Sequence changes in a minibinder against a KaiC-like protein

An isoleucine set among glycines on a helix marks the binding site on this target, a KaiC-like domain-containing protein from Halobacteriales. A minibinder of 91 residues faces the site with its second and fourth helices.

The target sequence, which may be one domain of the protein: MRRSETDETGALEFERTLQRLKREGCNLLLVGSVPDSVLSAASRKLFGDPEERRFRVAVLSGTPRTVVYERLPTAALDETATVISHDGVSIPPHISAPVVDVDSGIRELTSSISETITSFEGSRNFQPGELRFGLDSLGSMLTRYDPTLVRQFLGIVGGQVRGANGMGHYVLPRPYDHELVTALEPLFDGVIEYRVEAGREERWHFPHHDLRSPWLPL

The starting binder sequence: SREEAQAEASALIDEAARALEAGERKRFRQLFNEALARLFELFEGYSLALLRRLFALGERYGPRFFRFYVYVFPTDDEEIQAFVARLEREQ

The predicted pose of the binder on its target:
């Protein structure tokens, strides 16, 4: 007895989408009404194996300084990383990685991110997934800035990440069905929904392909 | 000046058009994003004519690429809204 063609086509499209994200790079929105440690673990995973040489840009907005070690372990905090502190976030002074303090505004933050990515790339091209970008959190930014400005910021920064074949992740600690998530979703290749049930779980949504994964272990 | 910034944005859009015609996909994406960043710097003074030109190139490049950007500059502009409507019909 043959399985439904729809089931096989859906599974193939899901796998094809995952492979494209890994090859071409992507921007991913991380959502969930979960403990901060869950979103920290998710972000750490998306920065990639710290033993692999990558160029990592971590933007911290409205988070305590100890959060940087939860996203980027000490092995990844060297000259191949840059930490950008925005809106009053303090970064420990003993970090080997360069720290850029941007207190002025969203346009200056946009420029700082662009300059950092351009500086890492230099005259060479990044290999697929070599650039890892993370922003924590959009929640903080959306309390300070008009949503139109945040959307424009995400378009510019996300475009630079995609143009470098990089992988970007953006933390928004809200449930998947929140109106802010709905409004921002079109700007992303995927939305990863987090929950804590039998364990820490993630579910992928691909808004431009109308695809959704099952709940998977984080 | 504003005139110099608009000229720079226009030059980037022209270069993106040449990359698109040459089939230089990565170069097109980089130029598209640089042009978009220049329009963002002009934020309160940006030219809708330049934005329309850039969006036309993005749509030609491909709807899967273009959908990430069509919502970046929300506006009542009739021509920009037409890009949104065409993208939504392609589903």

All structures and binding effects here are model predictions, so experiments might show something different. Each mutant is made from the current lead, the best design so far, and compared with it.

1. Do F73Y and P74Y together help binding, hurt it, or leave it alone? They are predicted to be neutral, and the starting design remains the current lead. Both sit in the loop after binder helix 4. Phe73 rests against target Gln152, and tyrosine keeps that contact while also reaching Gly155. Pro74 only grazes target Thr148, and its replacement finds no lasting partner. The loop seems to accept the extra bulk without making much use of it.

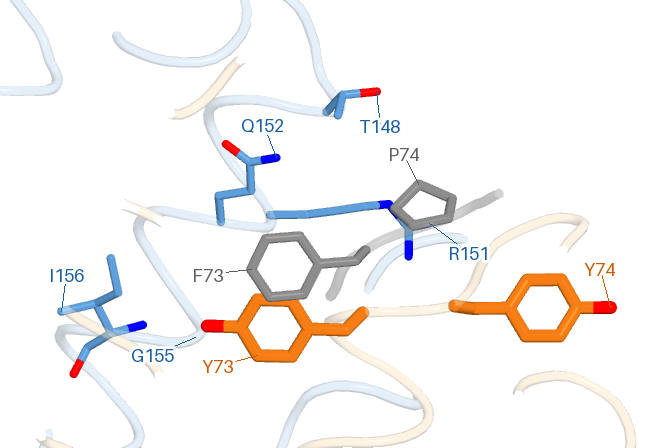
F73Y and P74Y beside target Thr148, Gln152 and Gly155, with old side chains in gray, new ones in orange and target residues in blue. Here and below, any dashes link polar atoms that lie close in one sampled model; the discussion ignores those that don't recur across predictions.

2. How does F68S change affinity for the target? Predicted affinity stays about the same, and the change is not kept. On binder helix 4, Phe68 lies against target Arg162, Leu187, Phe188, Asp189 and His208. Serine gives up that broad contact for a hydrogen bond to Arg162, while the backbone of binder Phe40 gains one to target Arg107. Either the new contacts compensate, or the ring contributes less than its many neighbors suggest.

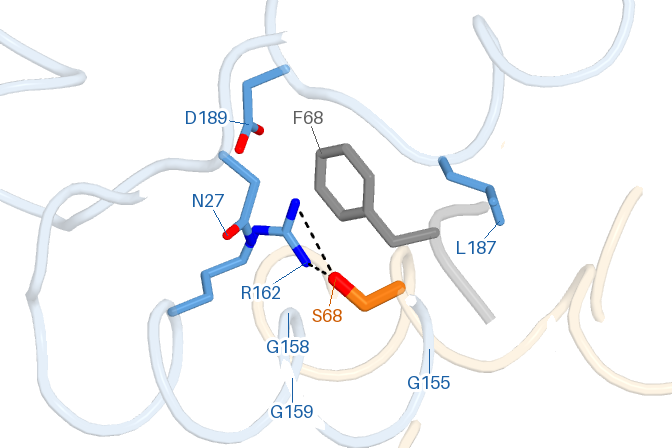
F68S with target Arg162, Leu187 and Asp189 among the surrounding residues.

3. Is the Y71T mutant a gain, a loss, or neutral for binding? It is computed to be neutral, so the current lead stands. Tyr71 on binder helix 4 leans on target Pro186, whereas the shorter threonine just brushes Arg151. The binder shifts, losing the contact between its Phe68 and target Arg162 and forming a hydrogen bond from its Glu41 to target Ser111. The tyrosine ring appears dispensable.

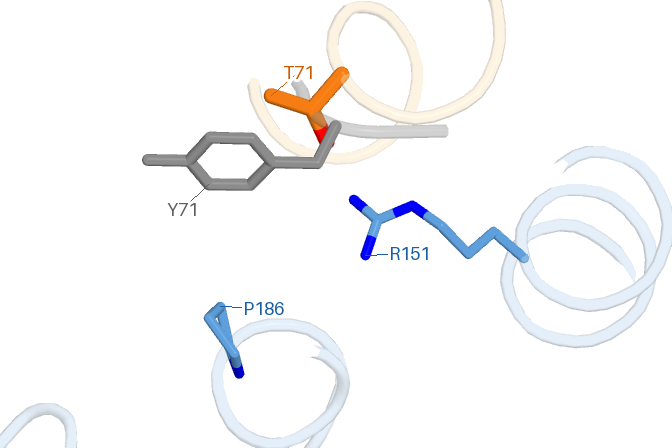
Y71T near target Arg151 and Pro186.

4. Briefly, what do K26R and L36F do to binding? They impair it in the prediction and are dropped. Both lie on binder helix 2, where Lys26 touches target Asn125 and hydrogen-bonds to the Gly163 backbone, and Leu36 meets target Ile156. The mutant cannot be placed reliably on the target, so its contacts are unknown. Larger side chains may crowd the interface, but neither change can be blamed individually.

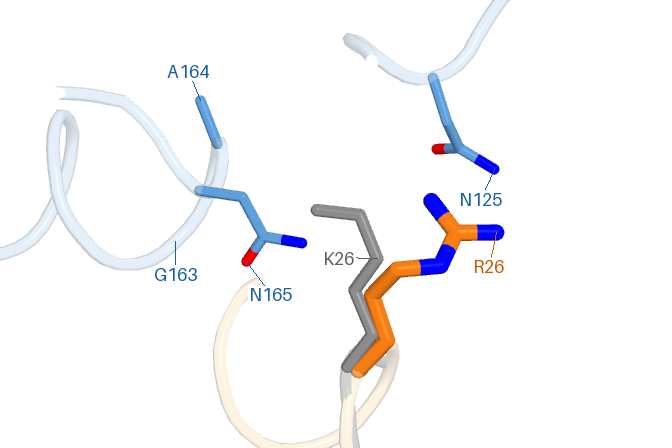
K26R, with the mutant laid onto the earlier design's pose, near target Asn125, Gly163 and Asn165.

5. Does N33R make the binder stick better to the target? No, predicted binding gets worse, and Asn33 stays. This asparagine on binder helix 2 sits against target Gly159 and hydrogen-bonds to its backbone. No dependable bound arrangement emerges with arginine. Glycine lets a neighboring helix come very close, so a plausible reading is that a long, charged side chain does not fit where a short amide does.

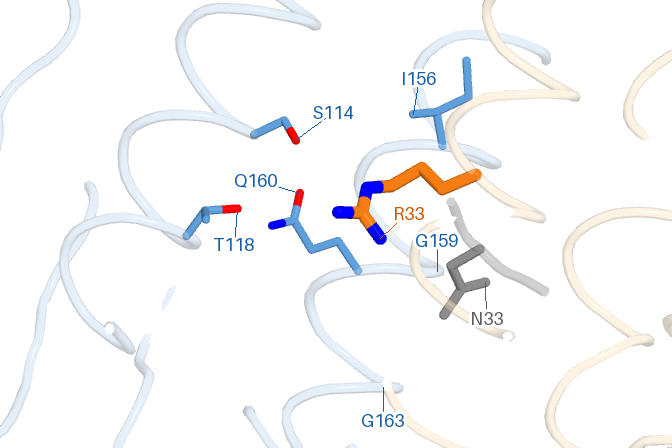
N33R amid target Ser114, Ile156, Gly159 and Gln160.

6. Would you rate R64K as helpful, harmful, or neutral? The prediction is neutral, and the current lead is unchanged. Arg64 on binder helix 4 hydrogen-bonds to target His209 but also lies near the like charge of Arg20. Lysine holds no consistent contact with the target. Losing a hydrogen bond and escaping a repulsion may roughly cancel, although contacts elsewhere also rearrange.

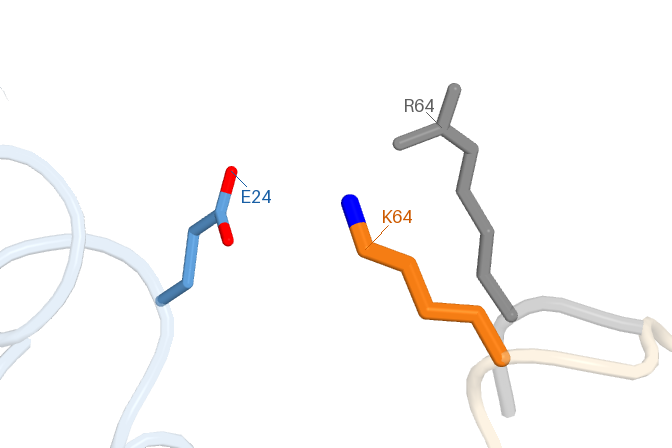
R64K near target Glu24, with the old binder laid onto the new pose.

7. How do R29K and Y71F change affinity? They are expected to leave it about where it is, and neither is carried forward. On binder helix 2, Arg29 hydrogen-bonds to target Asn165; lysine instead bonds to the Glu24 backbone and rests on Gly163. On helix 4, Phe71 meets target Pro186 just as tyrosine does. Both changes preserve the character of the side chain, which may be why so little follows.

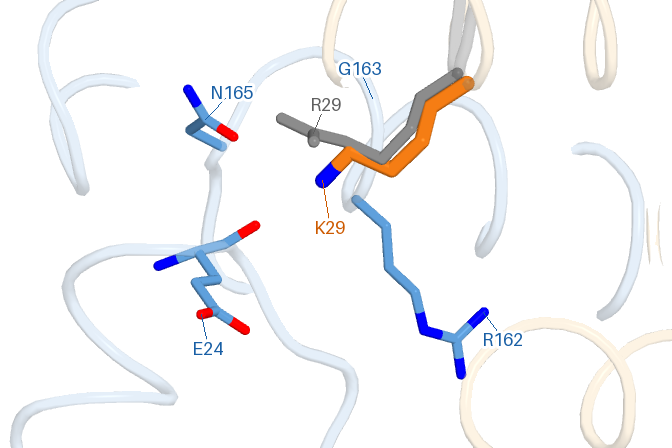
R29K with target Glu24, Arg162, Gly163 and Asn165.

8. Does A37V count as a gain, a loss, or neutral for binding? It is a large predicted gain, and this mutant becomes the current lead. Ala37 on binder helix 2 scarcely reaches target Ile156, whereas valine settles against Ser111 on a neighboring target helix. Binder Lys26 gains a hydrogen bond to the target's Arg124 backbone, and binder Gln30 gains one to Glu121, although binder Leu36 loses touch with Ile156. The small branched side chain probably fills a gap and seats helix 2 better along its length.

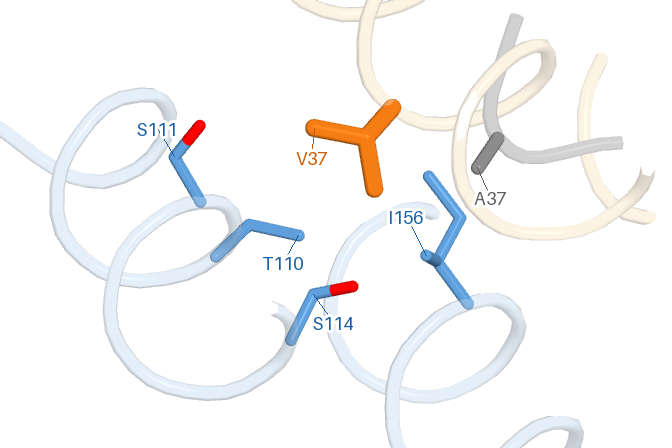
A37V among target Thr110, Ser111, Ser114 and Ile156.

9. In short, what does F40I do to binding? It weakens modelled binding, so Phe40 is retained. In the current lead, this ring on binder helix 2 nestles among target Arg107, Thr110, Leu149, Gln152 and Ile156, and its backbone hydrogen-bonds to Arg107. Isoleucine keeps only Gln152 and Ile156. Binder Val37 also parts from target Ser111, and binder Gln30 from Glu121. Being hydrophobic seems insufficient here: it may take the reach of a ring to bridge both target helices.

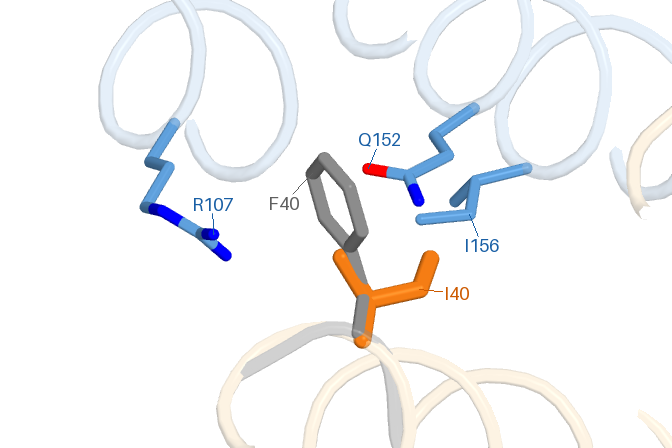
F40I beside target Arg107, Gln152 and Ile156, with the old binder laid onto the new pose.

10. Does the binder hold the target more tightly with Y71Q? No, predicted binding stays roughly where it was, and the change is set aside. In the current lead, Tyr71 on helix 4 only skims target Arg151. Gln71 hydrogen-bonds to that arginine through its own backbone, which needs no particular side chain. Together with the threonine and phenylalanine mutants, this suggests a tolerant position.

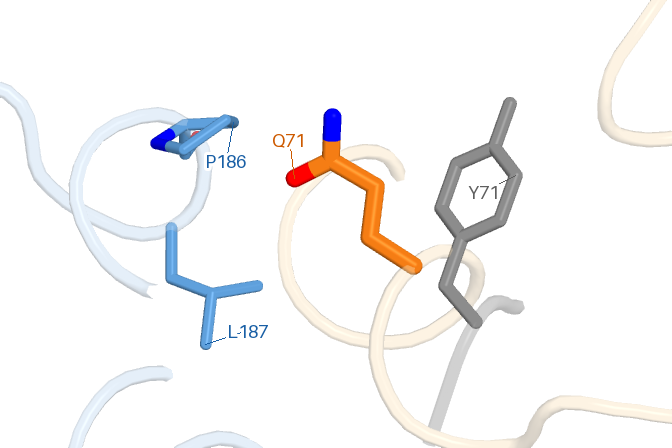
Y71Q near target Pro186 and Leu187.

11. Does V72G help, hurt, or make no difference? It is predicted to help greatly, and the mutant takes over as the current lead. Val72 on binder helix 4 presses against target Gln152, Gly155 and Ile156. Glycine replaces those contacts with a backbone-to-backbone hydrogen bond to Gln152, while binder Leu36 and Tyr69 both come to rest on target Ile156. Valine probably acts as a spacer that holds the helices apart. Glycine usually costs a helix some stability, but here a closer approach appears to outweigh that cost.

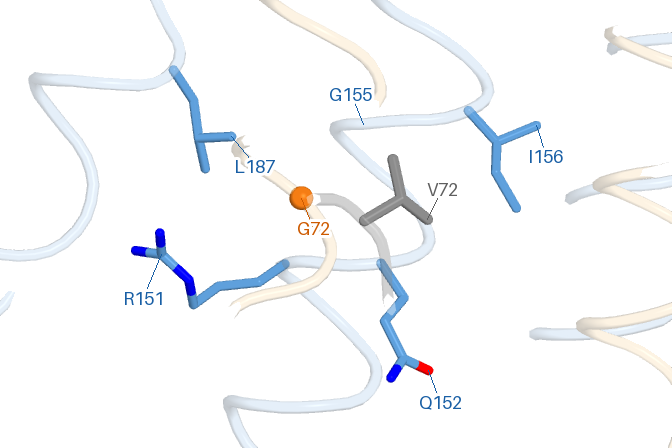
V72G facing target Gln152, Gly155 and Ile156.

12. What happens to affinity with F68Y and Y69F? Computed affinity falls, and the pair is discarded. In effect, a hydroxyl moves between neighbors on binder helix 4. Tyr68 gains hydrogen bonds to target Asn27 and Asp189 and stays against Arg162 and Leu187, but leaves Phe188. Phe69 still covers target Ile156 and Gly159, yet cannot make tyrosine's hydrogen bond to the Gln160 backbone. That missing bond could explain the loss, as could the added polar group at 68; this mutant cannot separate them.

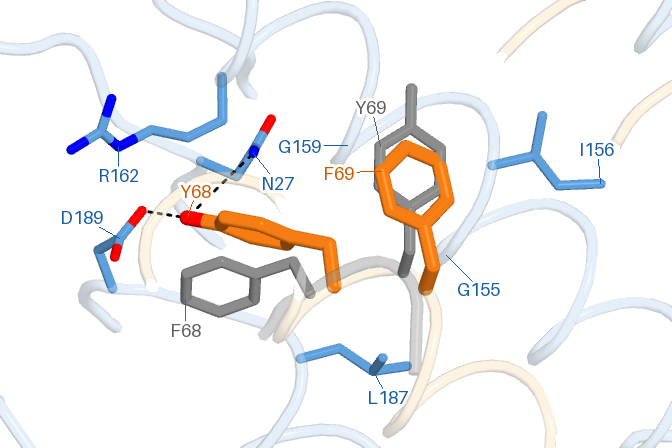
F68Y and Y69F with target Asn27, Ile156, Gly159, Arg162 and Asp189.

13. Should Y69L be called a gain, a loss, or neutral? It is a large loss in predicted binding, so the current lead keeps Tyr69. Leucine at this helix 4 position touches only target Gly155, giving up the ring's contacts with Ile156 and Gly159 and the hydrogen bond to the Gln160 backbone. The backbone bond between binder Gly72 and target Gln152 disappears too. A flat ring with a polar tip likely suits this glycine-rich surface much better than a branched aliphatic group.

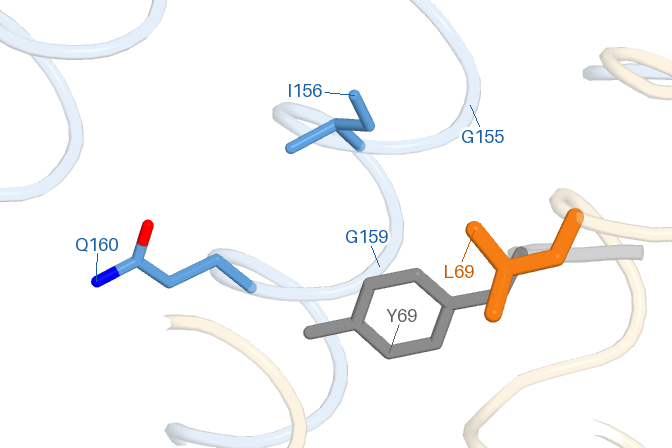
Y69L opposite target Gly155, Ile156, Gly159 and Gln160.

14. Briefly, how does L42D affect binding? It is predicted to impair it severely and is not kept. Neither leucine nor aspartate at this position, in the loop after binder helix 2, makes lasting contact with the target, so direct contacts do not explain the result. Elsewhere, binder Gln30, Val37 and Phe40 lose their respective contacts with target Glu121, Ser111 and Thr110, while other contacts form. Replacing a hydrophobic residue with a charge may disturb the binder's own packing and reposition the helix.

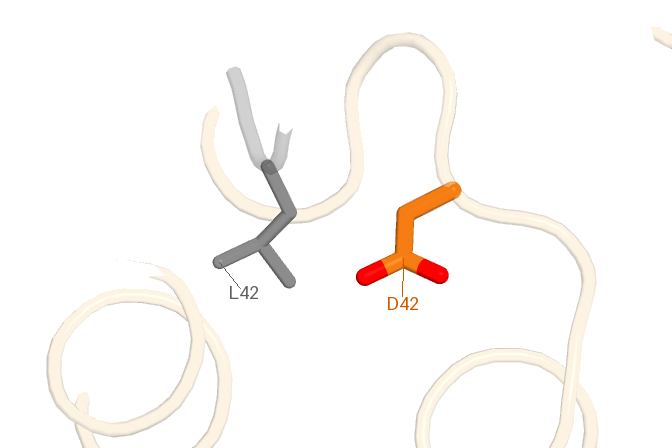
L42D, with the old binder laid onto the new pose and no target residue close enough to draw.

15. Does Q30S give the binder a better grip on the target? No, it makes modelled binding worse, and Gln30 remains. From binder helix 2, glutamine hydrogen-bonds to target Glu121. Serine is also polar but apparently too short, and it finds no stable partner. The salt bridge from binder Arg29 to the same glutamate is lost as well, suggesting that these neighbors support each other.

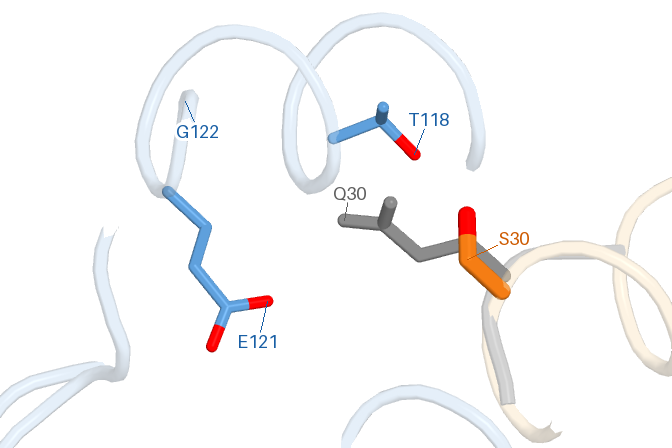
Q30S near target Thr118, Glu121 and Gly122.

16. Taken together, are L36M and F68S helpful, harmful, or neutral? They help predicted binding, and both enter the current lead. On binder helix 2, Met36 lies against target Ile156 as leucine does. On helix 4, Ser68 trades the ring's contacts with target Arg162, Leu187, Phe188 and Asp189 for glancing ones around Gly158, Arg162 and Leu187. Binder Arg64 gains a hydrogen bond to the target's Gly25 backbone. Flexible methionine may fit better, or serine may let helix 4 settle. F68S alone is neutral in the starting design, but that background differs, so neither change can take the credit.

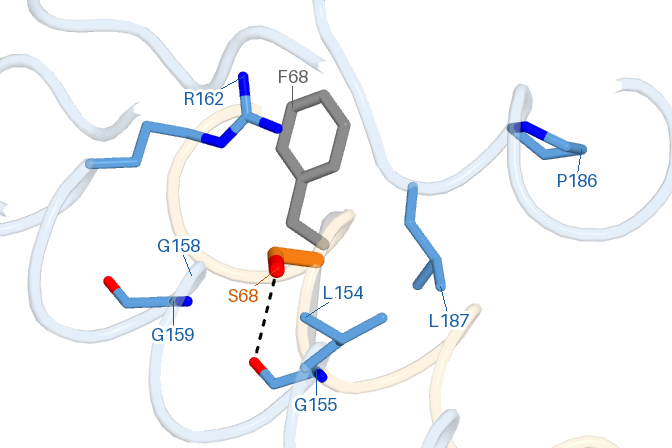
F68S surrounded by target Gly155, Gly158, Gly159, Arg162 and Leu187.

17. How does P74L alter affinity for the target? It is expected to leave it essentially unchanged, and the current lead keeps proline. Pro74, in the loop after binder helix 4, now rests on target Arg151, which leucine only brushes. Contacts appear elsewhere, including a hydrogen bond from binder Arg67 to target His208, without a net benefit. As with the earlier tyrosine, a larger side chain seems to have little to do here.

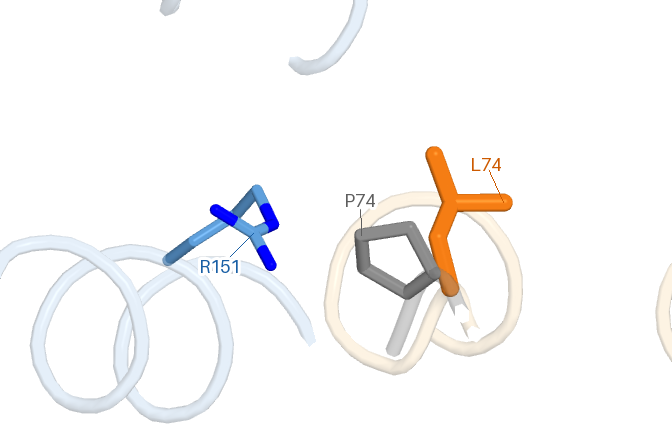
P74L next to target Arg151.

The best design overall is mutant 16, which carries L36M, A37V, F68S and V72G. It is predicted to bind far better than the start, and its interface is modelled with confidence.

Its sequence: SREEAQAEASALIDEAARALEAGERKRFRQLFNEAMVRLFELFEGYSLALLRRLFALGERYGPRFFRSYVYGFPTDDEEIQAFVARLEREQ

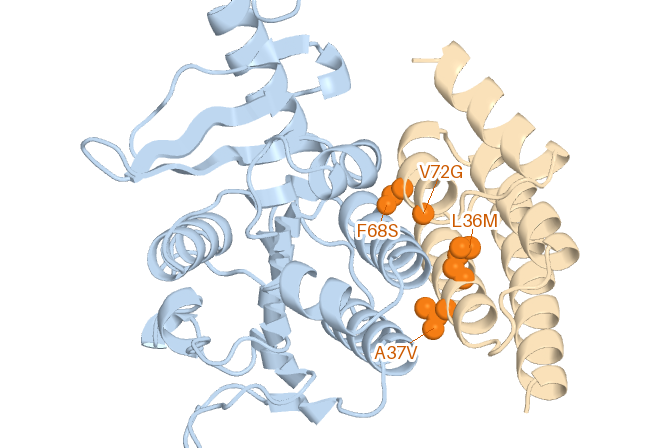
The whole final complex, with the target in pale blue, the binder in pale orange and the side chains that differ from the start as orange spheres.

The predictions favor a binder that gathers closely around target Ile156 and its neighboring glycines. On binder helix 2, that means an aromatic Phe40 spanning the target helices, a small branched Val37 against target Ser111, and methionine or leucine at 36. Polar residues extend the interface: a compact Asn33 bonds to target Ser114 and Gln160, Gln30 and Arg29 reach target Glu121, and Lys26 bonds to the backbone of the loop that follows it.

On binder helix 4, the predictions favor Tyr69, with its ring on the target helix and its hydroxyl available for hydrogen bonding, and Gly72, which lets the backbones meet. Position 68 can be as small as serine, while 64, 71, 73 and 74 tolerate the changes tried without gaining from them. The choices to avoid are arginine at 33, a short side chain at 30, aliphatic replacements for the rings at 40 and 69, and valine's bulk at 72, along with the pairs K26R with L36F and F68Y with Y69F. The predictions also strongly favor leucine over aspartate at binder position 42, even though neither holds on to the target directly.